# Designing a minibinder against UmuD

A phenylalanine near the end of the UmuD chain presents its ring from a β-strand, close to a methionine and an acidic loop. It marks the site on this Pantoea protein where an 88-residue minibinder is modelled, with its first helix and third strand facing the target.

Target sequence: MSFPSPAADYAESRPDLNRLLVSRPHATFFIKADAQYPEQGILKGAMLVVDSSTKPVHGSLVVASPEDEMRLCRVQLAPFPALITVNSSEVLWTFSEPDFDERSQIFGVVTYVVNKTMILQN

Starting binder sequence: MTEEERRKLKLEIFRLYRKFQDYIEKAKTKEELFAVLEFLAEQMRRIGAQAEIEESEFSNSIWLVVYVGDEPDDIVFAGFAEEEEEEQ

Computed backbone of the complex, before any changes:
């Protein structure tokens, strides 16, 4: 075979989700979505791939604990740094300065969502 | 377990993970990573979680799997090694 074929690549290379989804294994974790967030394409029970080494930016989807409870939030950096609700942009927590350390509230940035369809979501 | 108890335990699990994150990141060998993850697993068991370290023969990886209540795969911390590329 002079040239590689798509069939040969598919037959030879089995997808390894760890390699596809985990760019920084020492800083990655997986959690299950406890609620549905349709505008983000998240079904309840989806696997969320979270990178704890990535610095959040404005609009980042994050796993955080703004009220001492683990939940999915969105990061707002302007007009002031805050954690807001994913769906309605309501402020859940405002970061104070000068001792602000976003790591005290944010456990990581969601990089991928994997929805489960084989457990009777049909 | 009640849903409030689950949420509280999940928060404590992530707080423990955060405390050990620097040690996980600084582990330079598979043996060092295993030792850190084993110690972390022990701490998670002490607060009431179930924790296991799993090795994957297919990807040469180590995983810390933490269960909250009866649901498997509730929280899975990836810990497989960059050292698989550097152990030559």
């Amino acid at each position: 075979m002079s040239f590689p074929s798509p069939a040969a690549d598919y037959a030879e290379s089995r997808p390894d989700l760890n390699r596809l989804l985990v760019s920084r294994p020492h800083a990655t974790f997986f959690i299950k979505a406890d609620a549905q967030y349709p505008e983000q394409g998240i079904l309840k029970g989806a696997m969320l791939v979270v990178d704890s080494s990535t610095k959040p930016v404005h609009g980042s989807l994050v796993v955080a604990s703004p009220e001492d409870e683990m939940r999915l939030c969105r990061v707002q950096l302007a007009p002031f740094p805050a954690l807001i609700t994913v769906n309605s942009s309501e402020v859940l927590w405002t970061f104070s300065e000068p001792d602000f350390d976003e790591r005290s509230q944010i456990f990581g940035v969601v990089t991928y969502v994997v929805n489960k369809t084989m457990i009777l979501q049909n | 377990m009640t849903e409030e108890e689950r949420r509280k335990l999940k928060l404590e699990i992530f707080r423990l993970y955060r405390k050990f994150q620097d040690y996980i990141e600084k582990a330079k060998t598979k043996e060092e990573l295993f030792a850190v993850l084993e110690f972390l697993a022990e701490q998670m068991r002490r607060i009431g979680a179930q924790a296991e370290i799993e090795e994957s023969e297919f990807s040469n990886s180590i995983w810390l799997v933490v269960y909250v209540g009866d649901e498997p795969d509730d929280i899975v911390f990836a810990g497989f090694a960059e050292e698989e590329e550097e152990e030559q």

The structures, and every verdict on whether a substitution strengthens, weakens or maintains binding, come from computation rather than measurement. Each round is compared with the parent sequence, the best design up to that point.

## 1. Position 76

Isoleucine in place of the binder's Val76 is predicted to be harmless, with no gain, so the parent sequence stays. Valine, on the third strand, rests against target Phe30 and shares a backbone hydrogen bond with it. Isoleucine only grazes target Phe29 and Phe30, and some packing elsewhere loosens, at no evident cost.

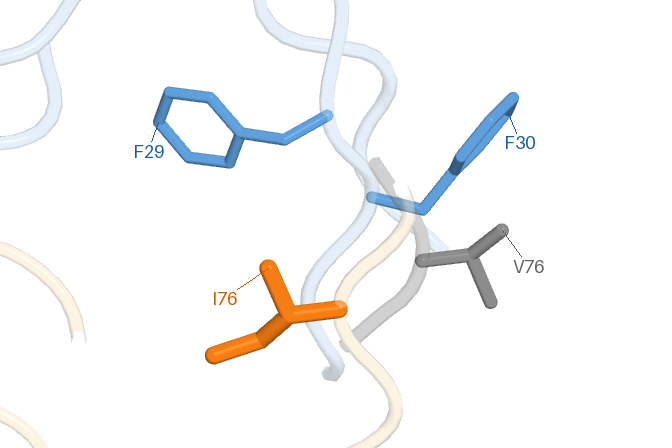
Isoleucine (orange) in place of Val76 (gray), with target Phe29 and Phe30 in blue. The close-ups each come from a single predicted structure, whose polar contacts are dashed; a bond that most other predictions lack is treated as absent in the text.

## 2. Position 78

Threonine in place of the binder's Ala78 is predicted to be neutral and is not kept. The backbone pairing with target Thr28 survives. Threonine adds a hydrogen bond to the backbone of target Pro25 and shifts its packing from Thr28 to Phe30, apparently an even trade.

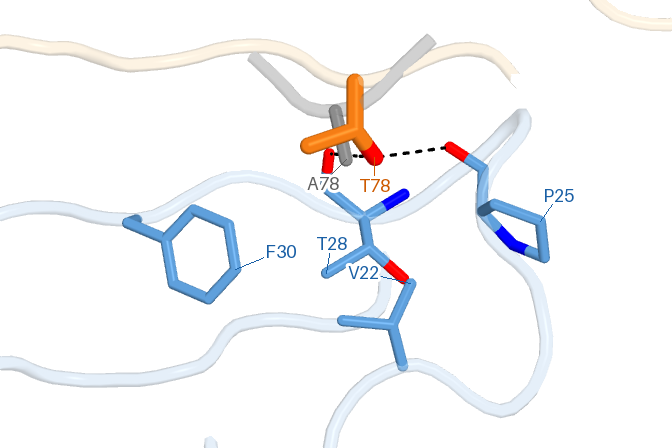
Threonine in place of Ala78, with target Val22, Pro25, Thr28 and Phe30.

## 3. Position 81

With arginine in place of the binder's Ala81, the predicted effect is helpful. Alanine has no lasting contact with the target. Arginine lies along target Asn18, Arg19 and Pro25 and hydrogen bonds to Asn18 and the Val22 backbone. Its reach and hydrogen bonding probably outweigh the repulsion from nearby Arg19. Arg81 enters the parent sequence.

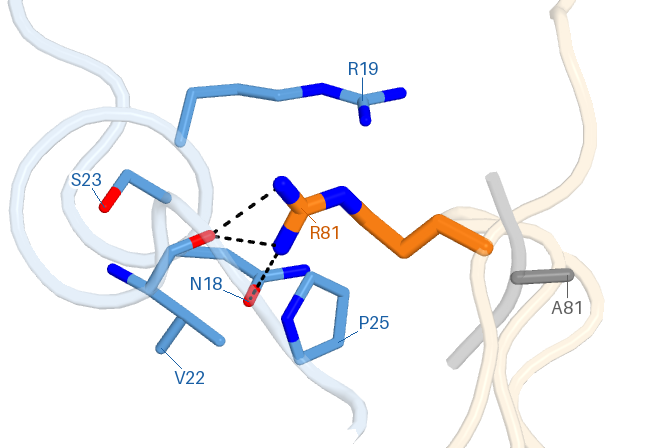
Arginine in place of Ala81, with target Asn18, Arg19, Val22 and Pro25.

## 4. Position 76

Isoleucine in place of the binder's Val76, now alongside Arg81, is predicted to be harmful, and valine stays. Both residues touch target Phe30 and pair with its backbone, and binder Trp63 even gains contact with target Val22. The contacts do not explain the decline.

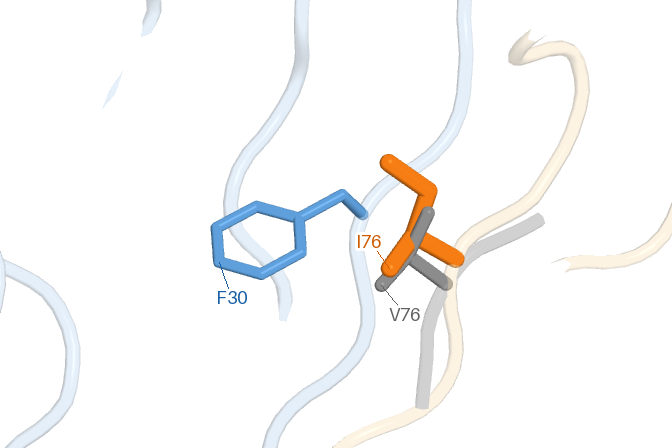
Isoleucine in place of Val76, beside target Phe30.

## 5. Position 17

Tryptophan in place of the binder's Tyr17 comes out as harmless in the prediction, but no better. Tyrosine, on the first helix, leans on target Phe29. The larger ring also reaches target Ala27 and Ser52, while binder Ala78 loses its packing against target Thr28. There seems to be room for another aromatic side chain, though the parent sequence keeps tyrosine.

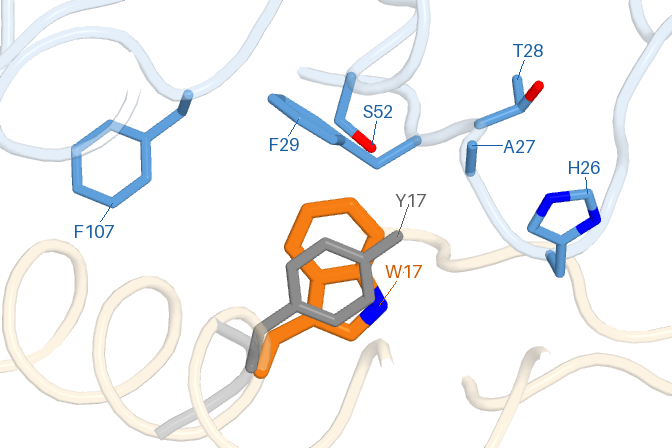
Tryptophan in place of Tyr17, with target His26, Ala27, Phe29 and Ser52.

## 6. Positions 17, 25, 63 and 80

The binder receives glutamate in place of Tyr17, lysine in place of Glu25, phenylalanine in place of Trp63 and tyrosine in place of Phe80. The set is predicted to be very harmful and is dropped.

Glu17 gives up the contact with target Phe29. Lys25 still touches target His26 but cannot keep glutamate's salt bridge to target Arg24. Phe63 merely brushes target Phe30, whereas tryptophan covers both it and Asn18, and Tyr80 loses a faint contact with target Pro25. Binder Gln21 and Arg81 also lose hydrogen bonds. Reduced aromatic packing is a plausible cause, but no substitution is isolated.

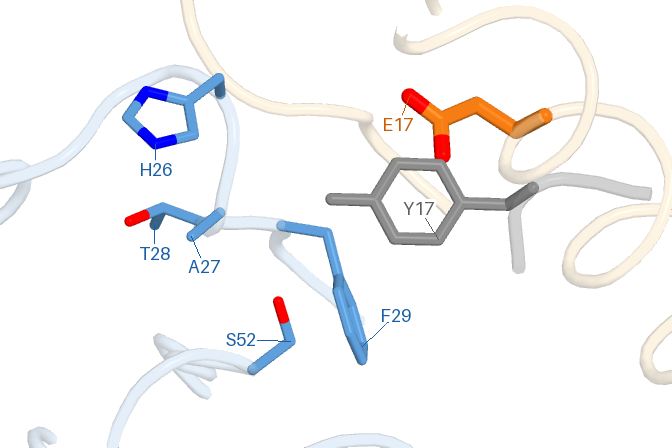
Glutamate in place of Tyr17, with target His26, Phe29 and Ser52.

## 7. Position 78

Threonine in place of the binder's Ala78, tried with Arg81 present, is predicted to be harmful. Alanine fits against target Pro25 and Thr28. Threonine keeps the strand pairing, touches target Val22, Pro25 and Phe30, and adds hydrogen bonds to the Pro25 and Thr28 backbones. These richer contacts leave the result unexplained, and alanine remains.

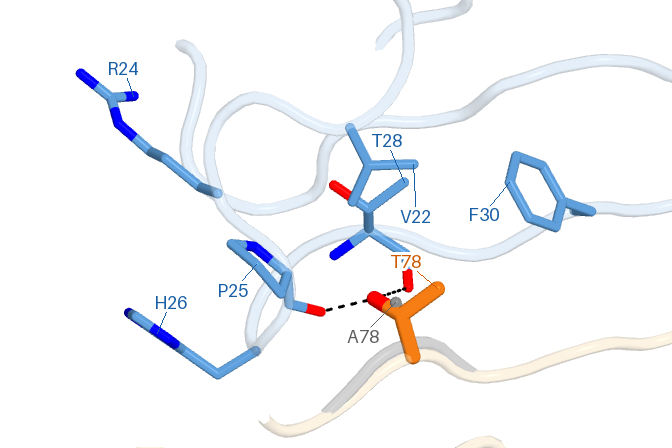
Threonine in place of Ala78, among target Val22, Pro25, Thr28 and Phe30.

## 8. Positions 25, 58, 75 and 81

This round gives the binder lysine in place of Glu25, aspartate in place of Phe58, valine in place of Ile75 and leucine in place of Arg81. Their predicted effect is harmful, and none is kept.

Leu81 touches only target Pro25 and lacks arginine's hydrogen bonds. The shorter Val75 no longer reaches target Ile31, and Lys25 forfeits the salt bridge to target Arg24. Position 58, in a binder loop, has no stable target contact either way. Losing Arg81 probably contributes, given round 3, but its share is unknown.

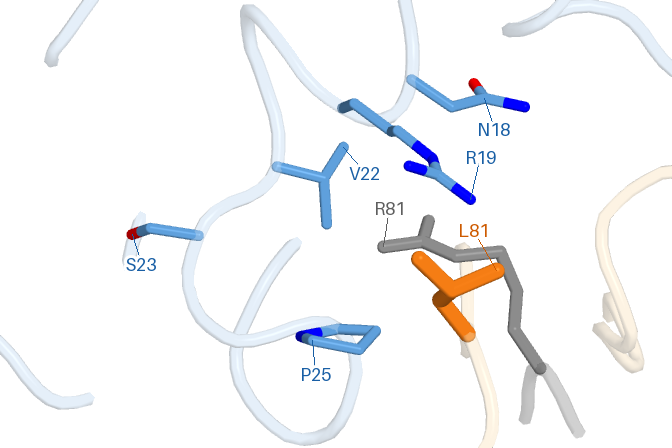
Leucine in place of Arg81, with target Asn18, Arg19, Val22 and Pro25.

## 9. Positions 7, 10, 11 and 18

On the binder's first helix, alanine in place of Arg7, tyrosine in place of Lys10, phenylalanine in place of Leu11 and glutamine in place of Arg18 are together predicted to be very harmful.

Ala7 loses the salt bridge to target Glu69, and binder Arg15 loses its own to target Asp68. Phe11 exchanges target Met70 for Ser65, while Tyr10 settles against Met70. Gln18 still meets target Phe107 but lacks arginine's hydrogen bonds to the Arg103 and Ile106 backbones. The missing polar links may account for the fall, though the substitutions cannot be separated. The parent sequence stands.

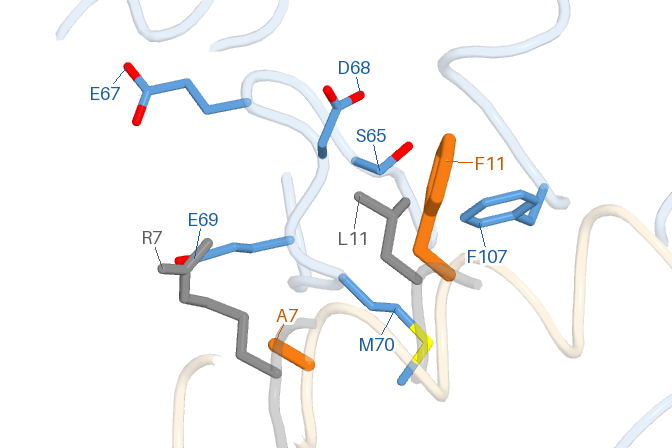
Phenylalanine in place of Leu11 and alanine in place of Arg7, with target Ser65, Asp68, Glu69, Met70 and Phe107.

## 10. Position 11

Arginine in place of the binder's Leu11 is predicted to be severely harmful and is discarded. Leucine nestles against target Asp68, Met70 and Phe107. Arginine keeps only Asp68, forming a salt bridge there as binder Arg15 loses its own. The new charge thus seems to displace an existing ion pair while sacrificing hydrophobic contact.

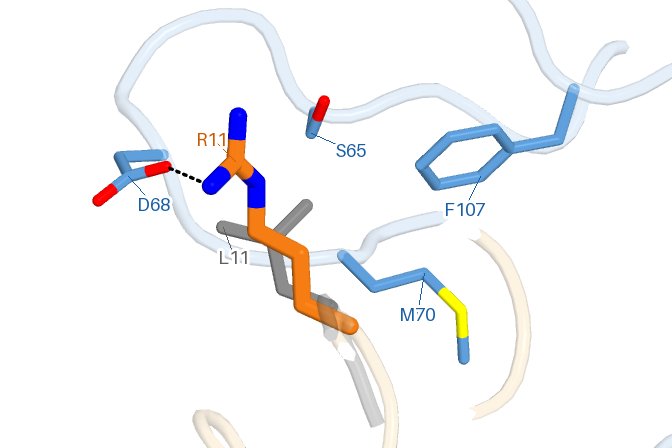
Arginine in place of Leu11, with target Ser65, Asp68, Met70 and Phe107.

## 11. Positions 4, 25, 76 and 79

The binder takes arginine in place of Glu4, lysine in place of Glu25, isoleucine in place of Val76 and alanine in place of Gly79. This combination is predicted to be helpful, and all four join the parent sequence.

Arg4 forms a salt bridge with target Glu69, where glutamate has no partner. Ala79 makes backbone hydrogen bonds with target Pro25 and His26, which glycine only skims. Ile76 preserves valine's contacts with target Phe30, and Lys25 again loses the bridge to target Arg24. Elsewhere, binder Gln21, Pro72 and Glu83 gain polar links to target His26, Lys32 and Arg19, respectively. Better charge matching and a less flexible strand are plausible reasons, but no single substitution can take the credit.

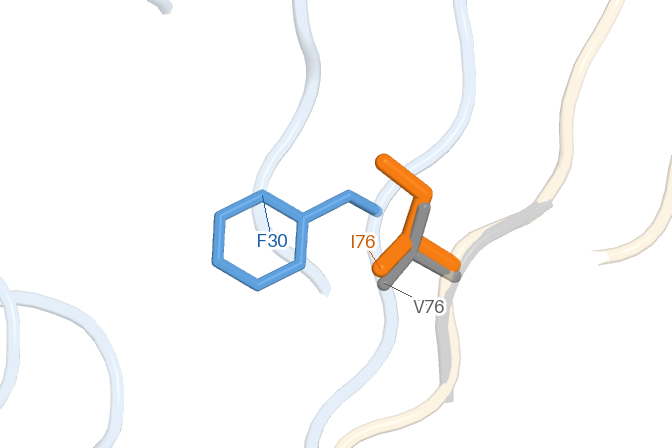
Isoleucine in place of Val76, next to target Phe30.

## 12. Position 63

A harmful effect is predicted for leucine in place of the binder's Trp63, so tryptophan stays. From the second strand, its broad ring spans target Val22 and Phe30, and leucine holds neither. Binder Ala79 also loses its backbone bond to target Pro25, suggesting that the ring helps seat the third strand.

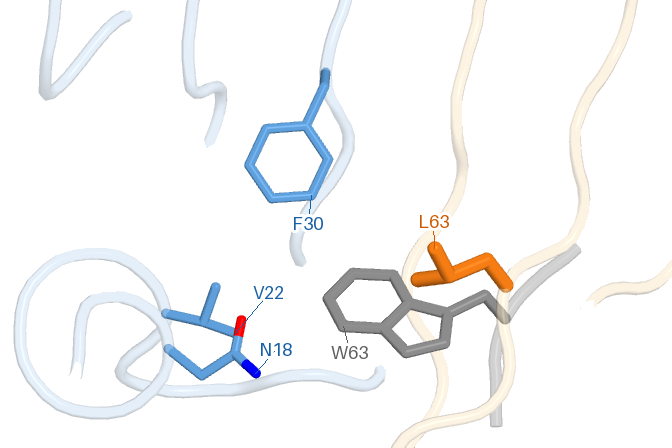
Leucine in place of Trp63, with target Asn18, Val22 and Phe30.

## 13. Position 18

Asparagine in place of the binder's Arg18 is predicted to be very harmful and is not adopted. Arginine lies against target Arg103 and Phe107 and hydrogen bonds to the backbones of Arg103 and Ile106, despite the like charge nearby. Asparagine scarcely reaches Arg103. It can donate hydrogen bonds too, but is probably too short to deliver them here.

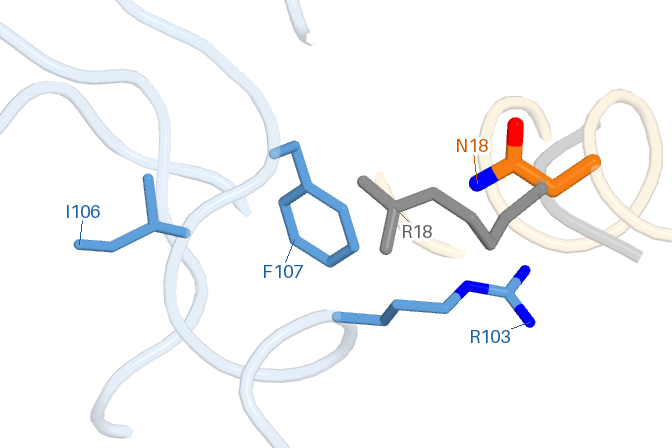
Asparagine in place of Arg18, with target Arg103, Ile106 and Phe107.

## 14. Position 17

For lysine in place of the binder's Tyr17, the predicted effect is strongly harmful, and tyrosine is retained. Both hydrogen bond to the backbone of target His26, but with lysine, binder Arg18, Ala78 and Ala79 each lose contacts. Since tryptophan is tolerated, aromatic bulk may matter more here than the hydrogen bond.

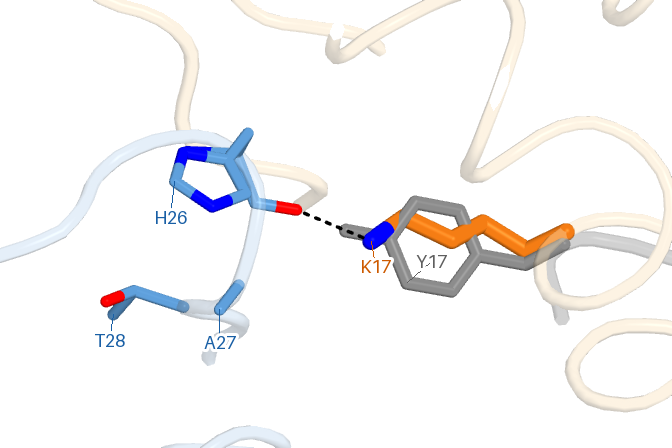
Lysine in place of Tyr17, with target His26, Ala27 and Thr28.

## 15. Position 14

Asparagine in place of the binder's Phe14 is predicted to be very harmful, leaving the parent sequence unchanged. Phenylalanine sits among target Phe29, Met70 and Phe107. The variant cannot be placed reliably on the target, so its contacts are unknown. A small polar amide is presumably a poor match for this hydrophobic patch.

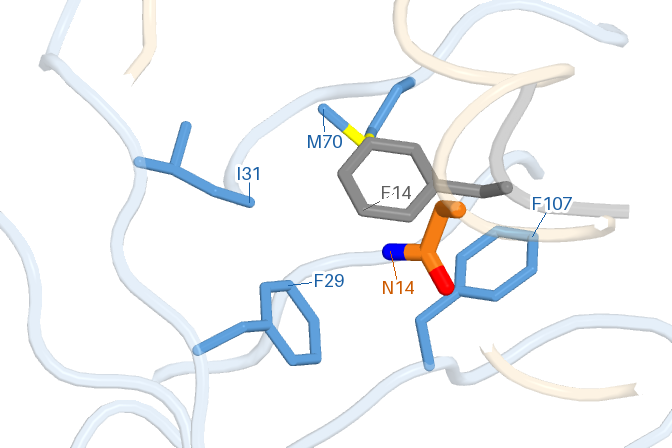
Asparagine in place of Phe14, with target Phe29, Ile31, Met70 and Phe107.

## 16. Position 11

Valine in place of the binder's Leu11 is predicted to be helpful and is carried forward. In the parent sequence, leucine touches target Ser65, Asp68 and Phe107. Valine keeps Ser65 and Phe107 and trades Asp68 for Glu69 and Met70, although binder Arg18 loses some packing. A compact nonpolar side chain may fit this loop better, consistent with the poor results for arginine and for the set containing phenylalanine.

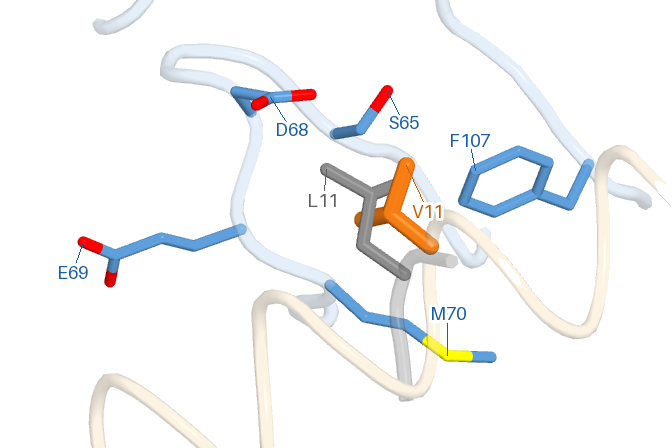
Valine in place of Leu11, with target Ser65, Asp68, Glu69, Met70 and Phe107.

## The resulting design

The best design overall comes from round 16 and is predicted to bind far better than the starting sequence. It carries Arg4, Val11, Lys25, Ile76, Ala79 and Arg81, and its interface is modelled with confidence.

Final binder sequence: MTERERRKLKVEIFRLYRKFQDYIKKAKTKEELFAVLEFLAEQMRRIGAQAEIEESEFSNSIWLVVYVGDEPDDIIFAAFREEEEEEQ

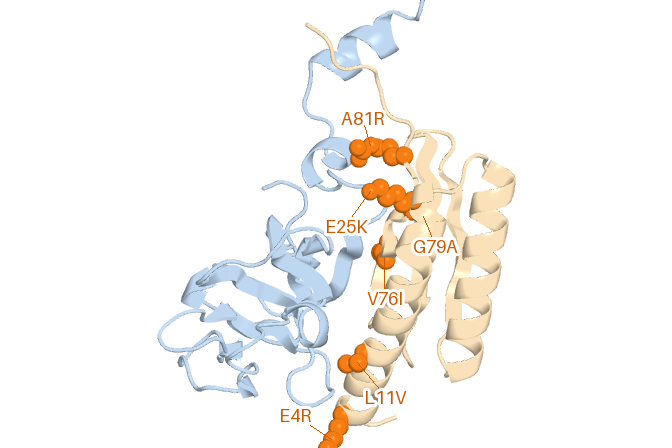
The whole final complex, with the target pale blue, the binder pale orange and side chains that differ from the start as orange spheres.

## What UmuD wants from a binder

The predictions favor a helix with a hydrophobic centre and positive flanks. Binder Phe14 covers target Phe29 and Phe107, position 11 does best with compact, nonpolar valine, and position 17 prefers an aromatic ring. Binder Arg18 supplies the length to reach the target backbone at Arg103 and Ile106. Arginines at binder positions 4, 7 and 15 complement target Asp68 and Glu69, though none is tested alone.

They also favor a strand that pairs with the target backbone at Pro25, Thr28 and Phe30. On the binder, this goes with alanine at 78, a broad tryptophan ring at 63 and an arginine at 81 that hydrogen bonds to target Asn18 and Val22. Binder Lys25, Ile76 and Ala79 are supported only as part of a group, and Ile76 alone is neutral or harmful.

The predictions argue against charge at binder positions 11 and 17, short polar side chains at 14 and 18, and a smaller residue at 63. Extra contacts are not enough by themselves, since threonine at 78 and tryptophan at 17 both add some without improving predicted binding.